A leucine flanked by two aspartates marks an acidic stretch on the target, human retroviral-like aspartic protease 1. The binder is an antibody Fv, with heavy (HC) and light (LC) chains each numbered sequentially. All structures and binding outcomes here are computational estimates, and none has been measured.

Target: SMGKGYYLKGKIGKVPVRFLVDSGAQVSVVHPNLWEEVTDGDLDTLQPFENVVKVANGAEMKILGVWDTAVSLGKLKLKAQFLVANASAEEAIIGTDVLQDHNAILDFEHRTCTLKGKKFRLLPVGGSLEDEFDLE

Starting design: VH: QVQLVQSGAEVKKPGASVKVSCKASGYTFTSDAIHWVRQAPGQGLEWMGWIFPKFGTANYAQKVQGRVTMTADTSTSTAYMDLRSLRSDDTAVYYCARYSKSTGIFVWGQGTTVTVSS VL: DIVMTQTPLSLSVTPGQPASISCKSSQSVLNSKGINKLYWYLQKPGQPPQLLIYEASNRFSGVPDRFSGSGSGTDFTLKISRVEAEDVGIYYCMQLKRLPLTFGQGTKVEIK

The two are predicted to dock like this:
């Protein structure tokens, strides 16, 4: 891979999260460690998986279940359904399911993501810690 | 009434495999996980893993990772635990157990004795 | 892993007298809904474990009133108000807060 990608800075609950925005992924995924940090590992927050599991690039994928939760981007809260799986090194991936559900507009020229009329900065992979920019 | 009925006792040699069955009745088989727990003679209880029958997805204890496969056949409401490359310290009673999220209760099968001896 | 520690490991009781078993967990077993995922089992010789108390304090159907569970978070107690001969066996606590599921070492209860 090119190593290129863009992140949205946000939260799930009180936990800060960098969401890799992946328009090539059909499902949104969180690493089990993030799920554990937010829920304290409460198994009762997982639901039976009803959708087809996508296996990452030949690696065996451990899947714990489906987690319905909310993502906070600044003051905006969005409902999201995540597959809890060790599918990549990334802590969290927002795929087309969430992007389409919320009519996301990705502008790679200006490095913004528009959700419900609000613009959020897309942070490049390998970018520095200049994530204190406020977009309104 | 929720019941889990397990297959009968097995005697195996080291290096062989054993497949224990667990037939469930009295609830919607696909809605709840089946856990597997074993107990060596004179010892305590050890969790081996669990399976969600609806999707066939399983999670295994580290100690048995790589040697165990858990499966489910939803058409017969039967869960299976297949343990390979058996060693003498795998001698134990193997239990399946169903956990209900709605009641918070486990129901256990009667146990299957697996003896591994040369 | 959540380590479950039972004390005592062995208990010899005169019939009709009370018994008390402690179970301590290395981490809280209280879930996000305020439910303690702590379970007590009795295993009689040659039998599978049988459920006594679920979610720390609820007696399972058919379990006599002499059994009670209490505690929260990391410290739990099973009490038998009057031990009877049929109560002999090994008592286990178990947590179901997170994987792997873990059990206490067991407490063997005998009649003196």
């Amino acid at each position: 891979s090119m190593g290129k990608g863009y992140y949205l800075k946000g939260k799930i609950g009180k936990v800060p999260v960098r969401f890799l925005v992946d328009s090539g992924a059909q499902v949104s995924v969180v690493h089990p460690n993030l799920w554990e940090e937010v829920t304290d590992g409460d198994l009762d927050t997982l639901q039976p998986f009803e959708n087809v599991v996508k296996v990452a690039n030949g690696a065996e994928m451990k899947i714990l279940g489906v987690w319905d939760t909310a993502v906070s981007l600044g003051k905006l809260k969005l409902k999201a359904q995540f597959l809890v799986a060790n599918a990549s090194a990334e802590e969290a991936i927002i795929g087309t399911d969430v992007l389409q559900d919320h009519n996301a507009i990705l502008d790679f020229e200006h490095r913004t993501c528009t959700l419900k009329g609000k613009k959020f900065r897309l942070l490049p992979v390998g970018g520095s810690l200049e994530d204190e920019f406020d977009l309104e | 009434q929720v019941q889990l009925v397990q297959s009968g006792a097995e005697v195996k040699k080291p290096g062989a495999s054993v497949k224990v069955s667990c037939k469930a009745s009295g609830y919607t088989f696909t809605s709840d996980a089946i856990h597997w727990v074993r107990q060596a003679p004179g010892q305590g209880l050890e969790w081996m893993g669990w399976i969600f029958p609806k999707f066939g997805t399983a999670n295994y204890a580290q100690k048995v990772q790589g040697r165990v496969t858990m499966t489910a056949d939803t058409s017969t409401s039967t869960a299976y635990m297949d343990l390979r490359s058996l060693r003498s310290d795998d001698t134990a009673v193997y239990y399946c157990a169903r956990y209900s999220k709605s009641t918070g209760i486990f129901v256990w099968g009667q146990g299957t004795t697996v003896t591994v001896s040369s | 892993d959540i380590v479950m520690t039972q004390t005592p490991l062995s208990l010899s009781v005169t019939p009709g007298q009370p018994a008390s078993i402690s179970c301590k967990s290395s981490q809280s077993v209280l879930n996000s809904k305020g439910i303690n995922k702590l379970y007590w089992y009795l295993q009689k010789p040659g039998q599978p474990p049988q459920l006594l108390i679920y979610e720390a304090s609820n007696r399972f159907s058919g379990v006599p009133d002499r059994f009670s569970g209490s505690g929260s978070g990391t410290d739990f107690t099973l009490k038998i108000s009057r031990v009877e001969a049929e109560d002999v066996g090994i008592y286990y606590c178990m947590q179901l807060k997170r994987l792997p599921l873990t059990f206490g070492q067991g407490t063997k209860v005998e009649i003196k």

Each trial mutates the working design, the best one so far.

## Trial 1

Is F to Y at HC position 55 expected to increase affinity?

Result: No change is expected. With or without the added hydroxyl in CDR-H2, the antibody cannot be placed reliably on the target. The starting design stays.

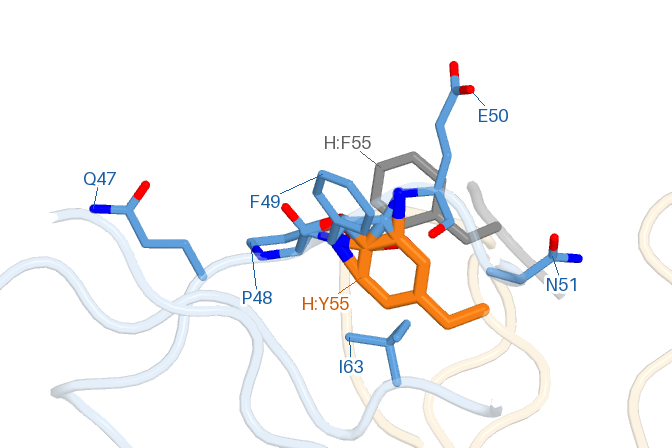
HC F to Y at 55, with the old side chain gray, the new one orange, and target Q47 to N51 and I63 blue. Only one of the repeated predictions is pictured each time, with dashes for its possible hydrogen bonds; the discussion ignores those that don't recur across predictions.

## Trial 2

How do F to Y at HC position 52, I to Q at HC position 105 and S to N at LC position 32 affect recognition?

Result: Predicted recognition improves greatly, and all three mutations enter the working design. A defined complex emerges, with HC Y52 in CDR-H2 resting against target Q47 and P48. In CDR-L1, LC N32 hydrogen-bonds to the backbone of target V38 and lies against T39 and D40. HC Q105 in CDR-H3 makes no lasting contact. Since the mutations arrive together, none can take sole credit.

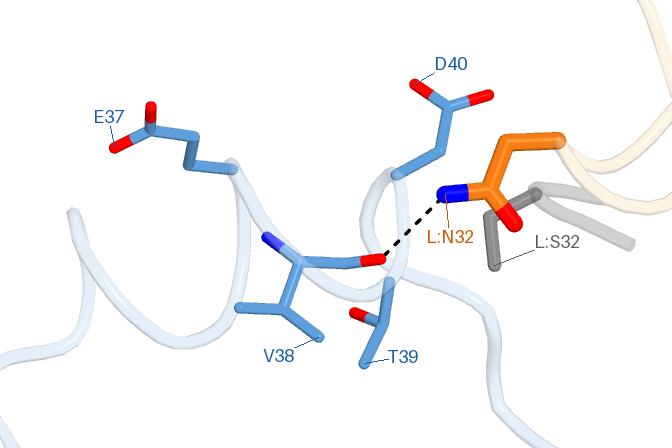
LC S to N at 32 beside target E37 to D40, with the old binder overlaid on the new pose.

## Trial 3

True or false: combining T to V at HC position 57, N to S at LC position 32 and R to N at LC position 98 alters predicted binding.

Result: True, it is predicted to be far weaker, and the mutations are dropped. Beforehand, HC T57 and LC N32 hydrogen-bond to the target backbone at P48 and V38 respectively, and LC R98 forms a salt bridge with target E36. Afterwards, no reliable complex forms. Any of these polar losses could contribute.

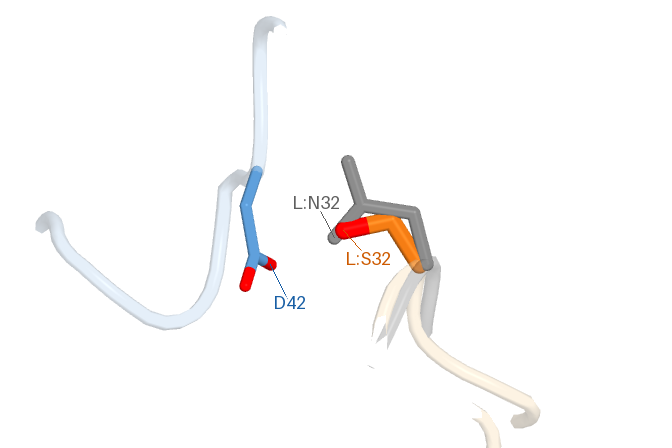
LC N to S at 32 near target D42, with the old binder overlaid.

## Trial 4

How would binding shift with L to N at LC position 96?

Result: It is predicted to strengthen, and the mutation is kept. The CDR-L3 leucine presses against target L43, whereas the polar asparagine only grazes it. Elsewhere, HC K101 gains a hydrogen bond to the backbone of target L46, and HC N59 moves its hydrogen bond from the backbone of target F49 to N51. Packing is lost between HC F55 and target F49, and between LC K37 and target D44. The benefit may come from this wider resettling.

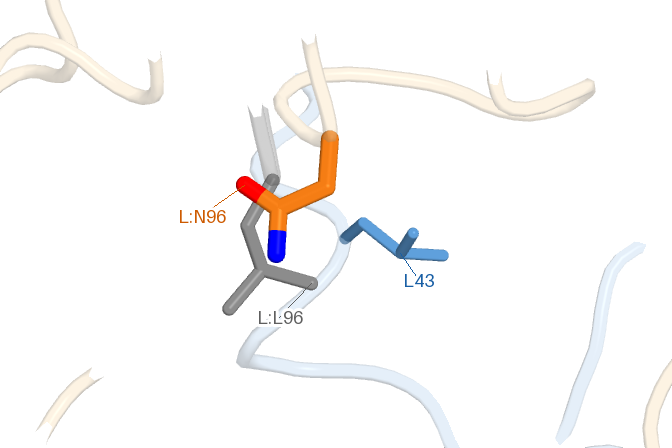
LC L to N at 96 beside target L43.

## Trial 5

Does F to N at HC position 55 make a stronger or weaker binder?

Result: Slightly stronger, by prediction, and the mutation is carried forward. The phenylalanine only brushes target V66 and Q81, and the asparagine has no stable partner. HC Q65 now nestles against target N51, while LC N32 loses its packing against target D40. Replacing an underused hydrophobic ring may explain the small gain.

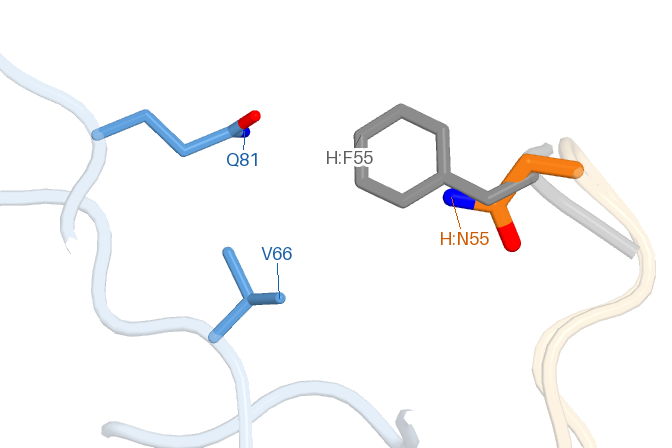
HC F to N at 55 with target V66 and Q81.

## Trial 6

Are T to V at HC position 57, N to S at LC position 32 and P to L at LC position 100 expected to increase affinity?

Result: No, about the same affinity is expected, so the working design stands. The antibody sits differently. Lacking threonine's hydroxyl, HC V57 leans on target P48 without the hydrogen bond. LC S32 hydrogen-bonds to target D40 in place of V38, perhaps compensating. Neither residue at LC 100, in CDR-L3, holds a steady contact.

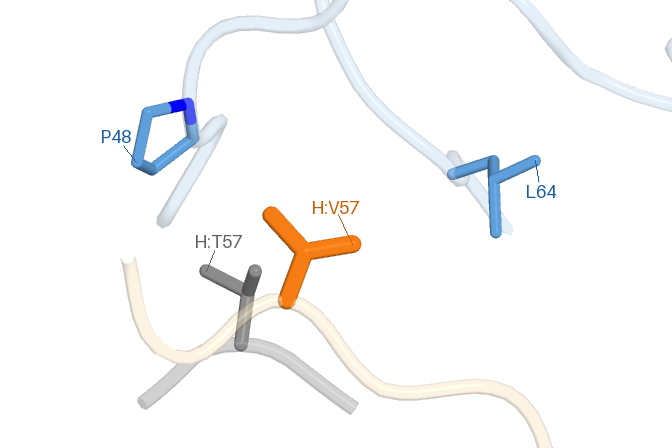
HC T to V at 57 near target P48 and L64, with the old binder overlaid.

## Trial 7

What happens to recognition with W to Y at HC position 50, L to N at LC position 30 and N to L at LC position 32?

Result: Predicted recognition suffers badly, and the mutations are discarded. In the working design, the broad ring of HC W50 covers target L43, Q47 and P48, LC L30 skims target D40, and LC N32 bonds to the target backbone. The variant has no dependable placement. A smaller ring or the lost amide at LC 32 could be responsible, but no mutation is isolated.

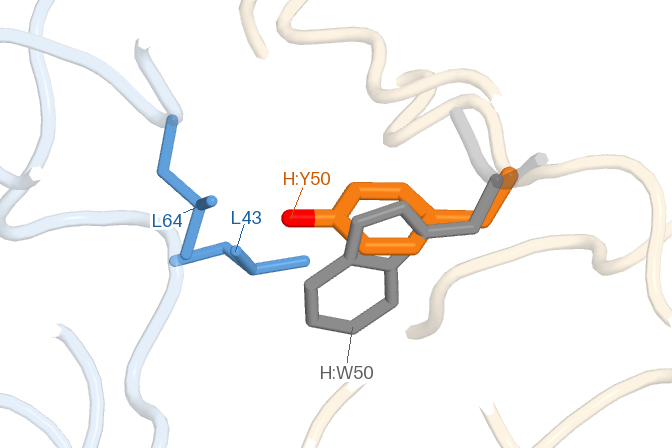
HC W to Y at 50 near target L43 and L64, with the old binder overlaid.

## Trial 8

True or false: L to V at LC position 101 alters predicted binding.

Result: False, predicted binding is about the same, and the mutation is not kept. Both side chains at this CDR-L3 position only just reach target L43, so shortening probably costs little. LC N32 regains its packing against target D40 without evident benefit.

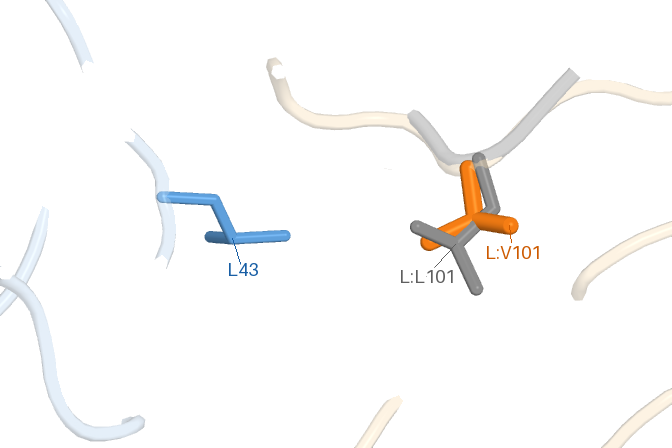
LC L to V at 101 beside target L43.

## Trial 9

How would binding shift with K to F at HC position 101?

Result: It is predicted to weaken sharply, so lysine stays. This CDR-H3 residue lies along target D44 and hydrogen-bonds to the backbone of D44 and L46. Phenylalanine is bulky and cannot donate those bonds, which may be why no convincing complex remains.

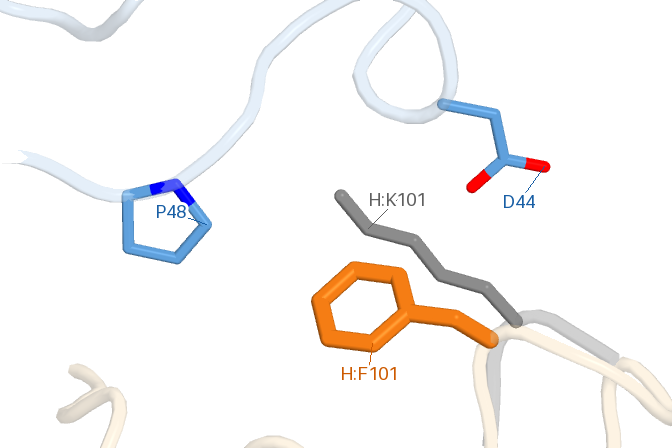
HC K to F at 101 near target D44 and P48, with the old binder overlaid.

## Trial 10

Does R to N at LC position 98, on its own, make a stronger or weaker binder?

Result: Far weaker, by prediction, so arginine stays. From CDR-L3 it pairs with target E36, hydrogen-bonds to the backbone of D40 and rests on G41. The shorter, neutral asparagine leaves no reliable pose, suggesting that reach and charge matter. This mutation could suffice to explain trial 3.

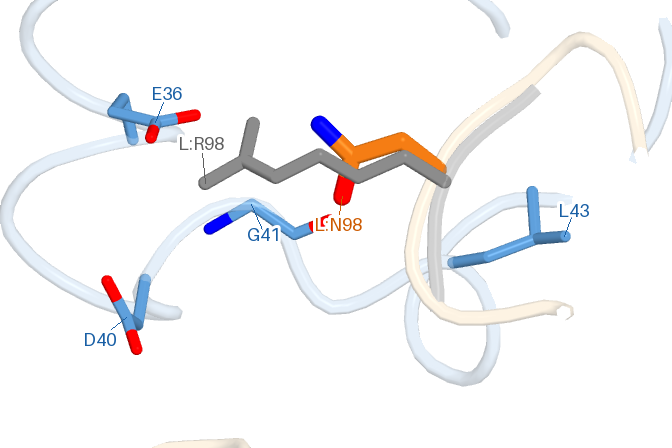
LC R to N at 98 with target E36, D40, G41 and L43.

## Trial 11

Is K to L at LC position 97 expected to increase affinity?

Result: No, a large decrease is expected, and the mutation is dropped. This CDR-L3 lysine forms a salt bridge with target D40, hydrogen-bonds to its backbone and lies against D42. Its own backbone bonds to that of target L43. Leucine instead meets target E37 in a different pose, plausibly because the charge anchoring the loop is gone.

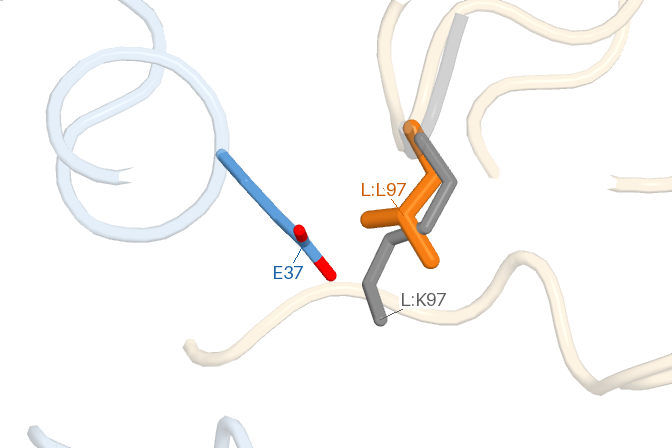
LC K to L at 97 near target E37, with the old binder overlaid.

## Trial 12

How does I to F at HC position 51 affect recognition?

Result: Predicted recognition falls steeply, so isoleucine stays. It makes only glancing contact with target P48, yet the variant cannot be placed with confidence. The contacts do not explain this, though the larger ring might distort CDR-H2.

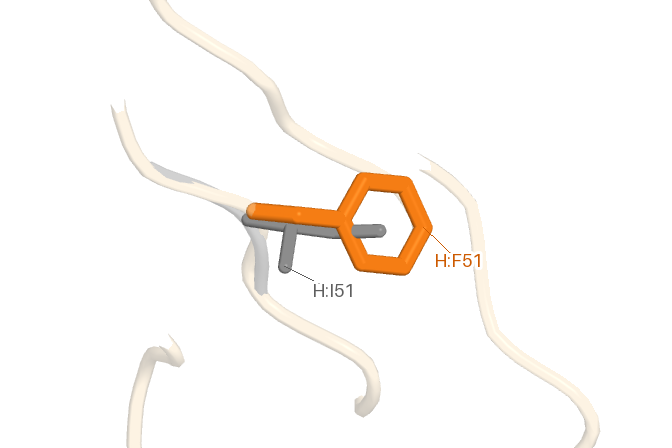
HC I to F at 51, with the old binder overlaid and no target residue close enough to draw.

## Trial 13

True or false: K to I at LC position 97 alters predicted binding.

Result: True, much weaker binding is predicted, and lysine again stays. Isoleucine cannot form the salt bridge to target D40, and no settled pose appears. Together with trial 11, this suggests that hydrophobic bulk cannot replace the charged tip.

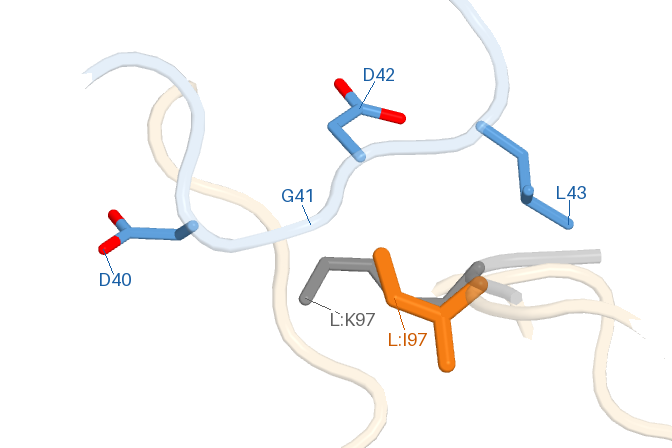
LC K to I at 97 with target D40 to L43.

## Trial 14

How would binding shift with N to S at LC position 32, K to L at LC position 97 and L to G at LC position 99?

Result: It is predicted to weaken greatly, and the working design stands. The original residues engage target V38, D40 and L43 respectively, while the variant has no trustworthy pose. Losing the lysine may be enough, so the cost of the other mutations is unknown.

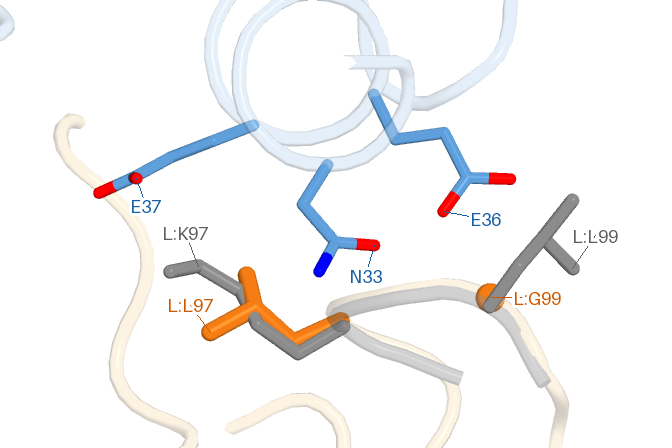
LC K to L at 97 and L to G at 99 near target N33, E36 and E37, with the old binder overlaid.

## What the target wants

The best design comes from trial 5 and carries HC Y52, N55 and Q105 with LC N32 and N96. It is predicted to bind far better than the start, with moderate confidence in its interface.

Final design: VH: QVQLVQSGAEVKKPGASVKVSCKASGYTFTSDAIHWVRQAPGQGLEWMGWIYPKNGTANYAQKVQGRVTMTADTSTSTAYMDLRSLRSDDTAVYYCARYSKSTGQFVWGQGTTVTVSS VL: DIVMTQTPLSLSVTPGQPASISCKSSQSVLNNKGINKLYWYLQKPGQPPQLLIYEASNRFSGVPDRFSGSGSGTDFTLKISRVEAEDVGIYYCMQNKRLPLTFGQGTKVEIK

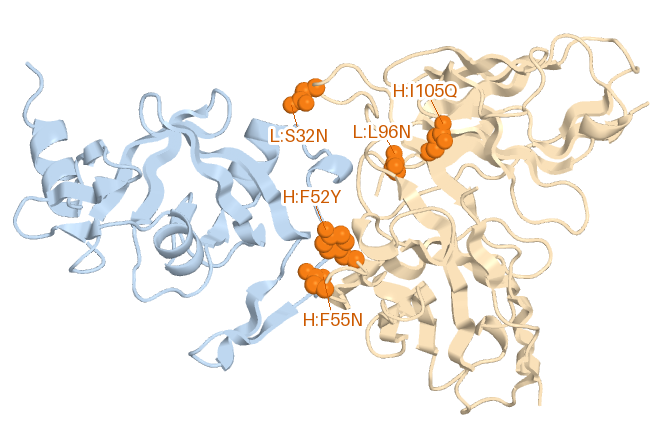
The final complex, with the target pale blue, the binder pale orange and side chains that differ from the start as orange spheres.

The predictions favor long, positively charged side chains facing the target's acidic stretch: LC K97 at D40, LC R98 at E36, and HC K101 at the backbone of D44 and L46. Single mutations support each. LC N31, LC K37 and HC Y99 add untested polar contacts with target D42 or D44.

The modelled interface also uses aromatic rings at HC 50 and 52 over target Q47 and P48, and LC L99 against target L43, though these positions change only in combinations. Asparagine is favored over leucine at LC 96 and, slightly, over phenylalanine at HC 55. The predictions argue against extra bulk at HC 51 and against trading away the charge at LC 97, LC 98 or HC 101.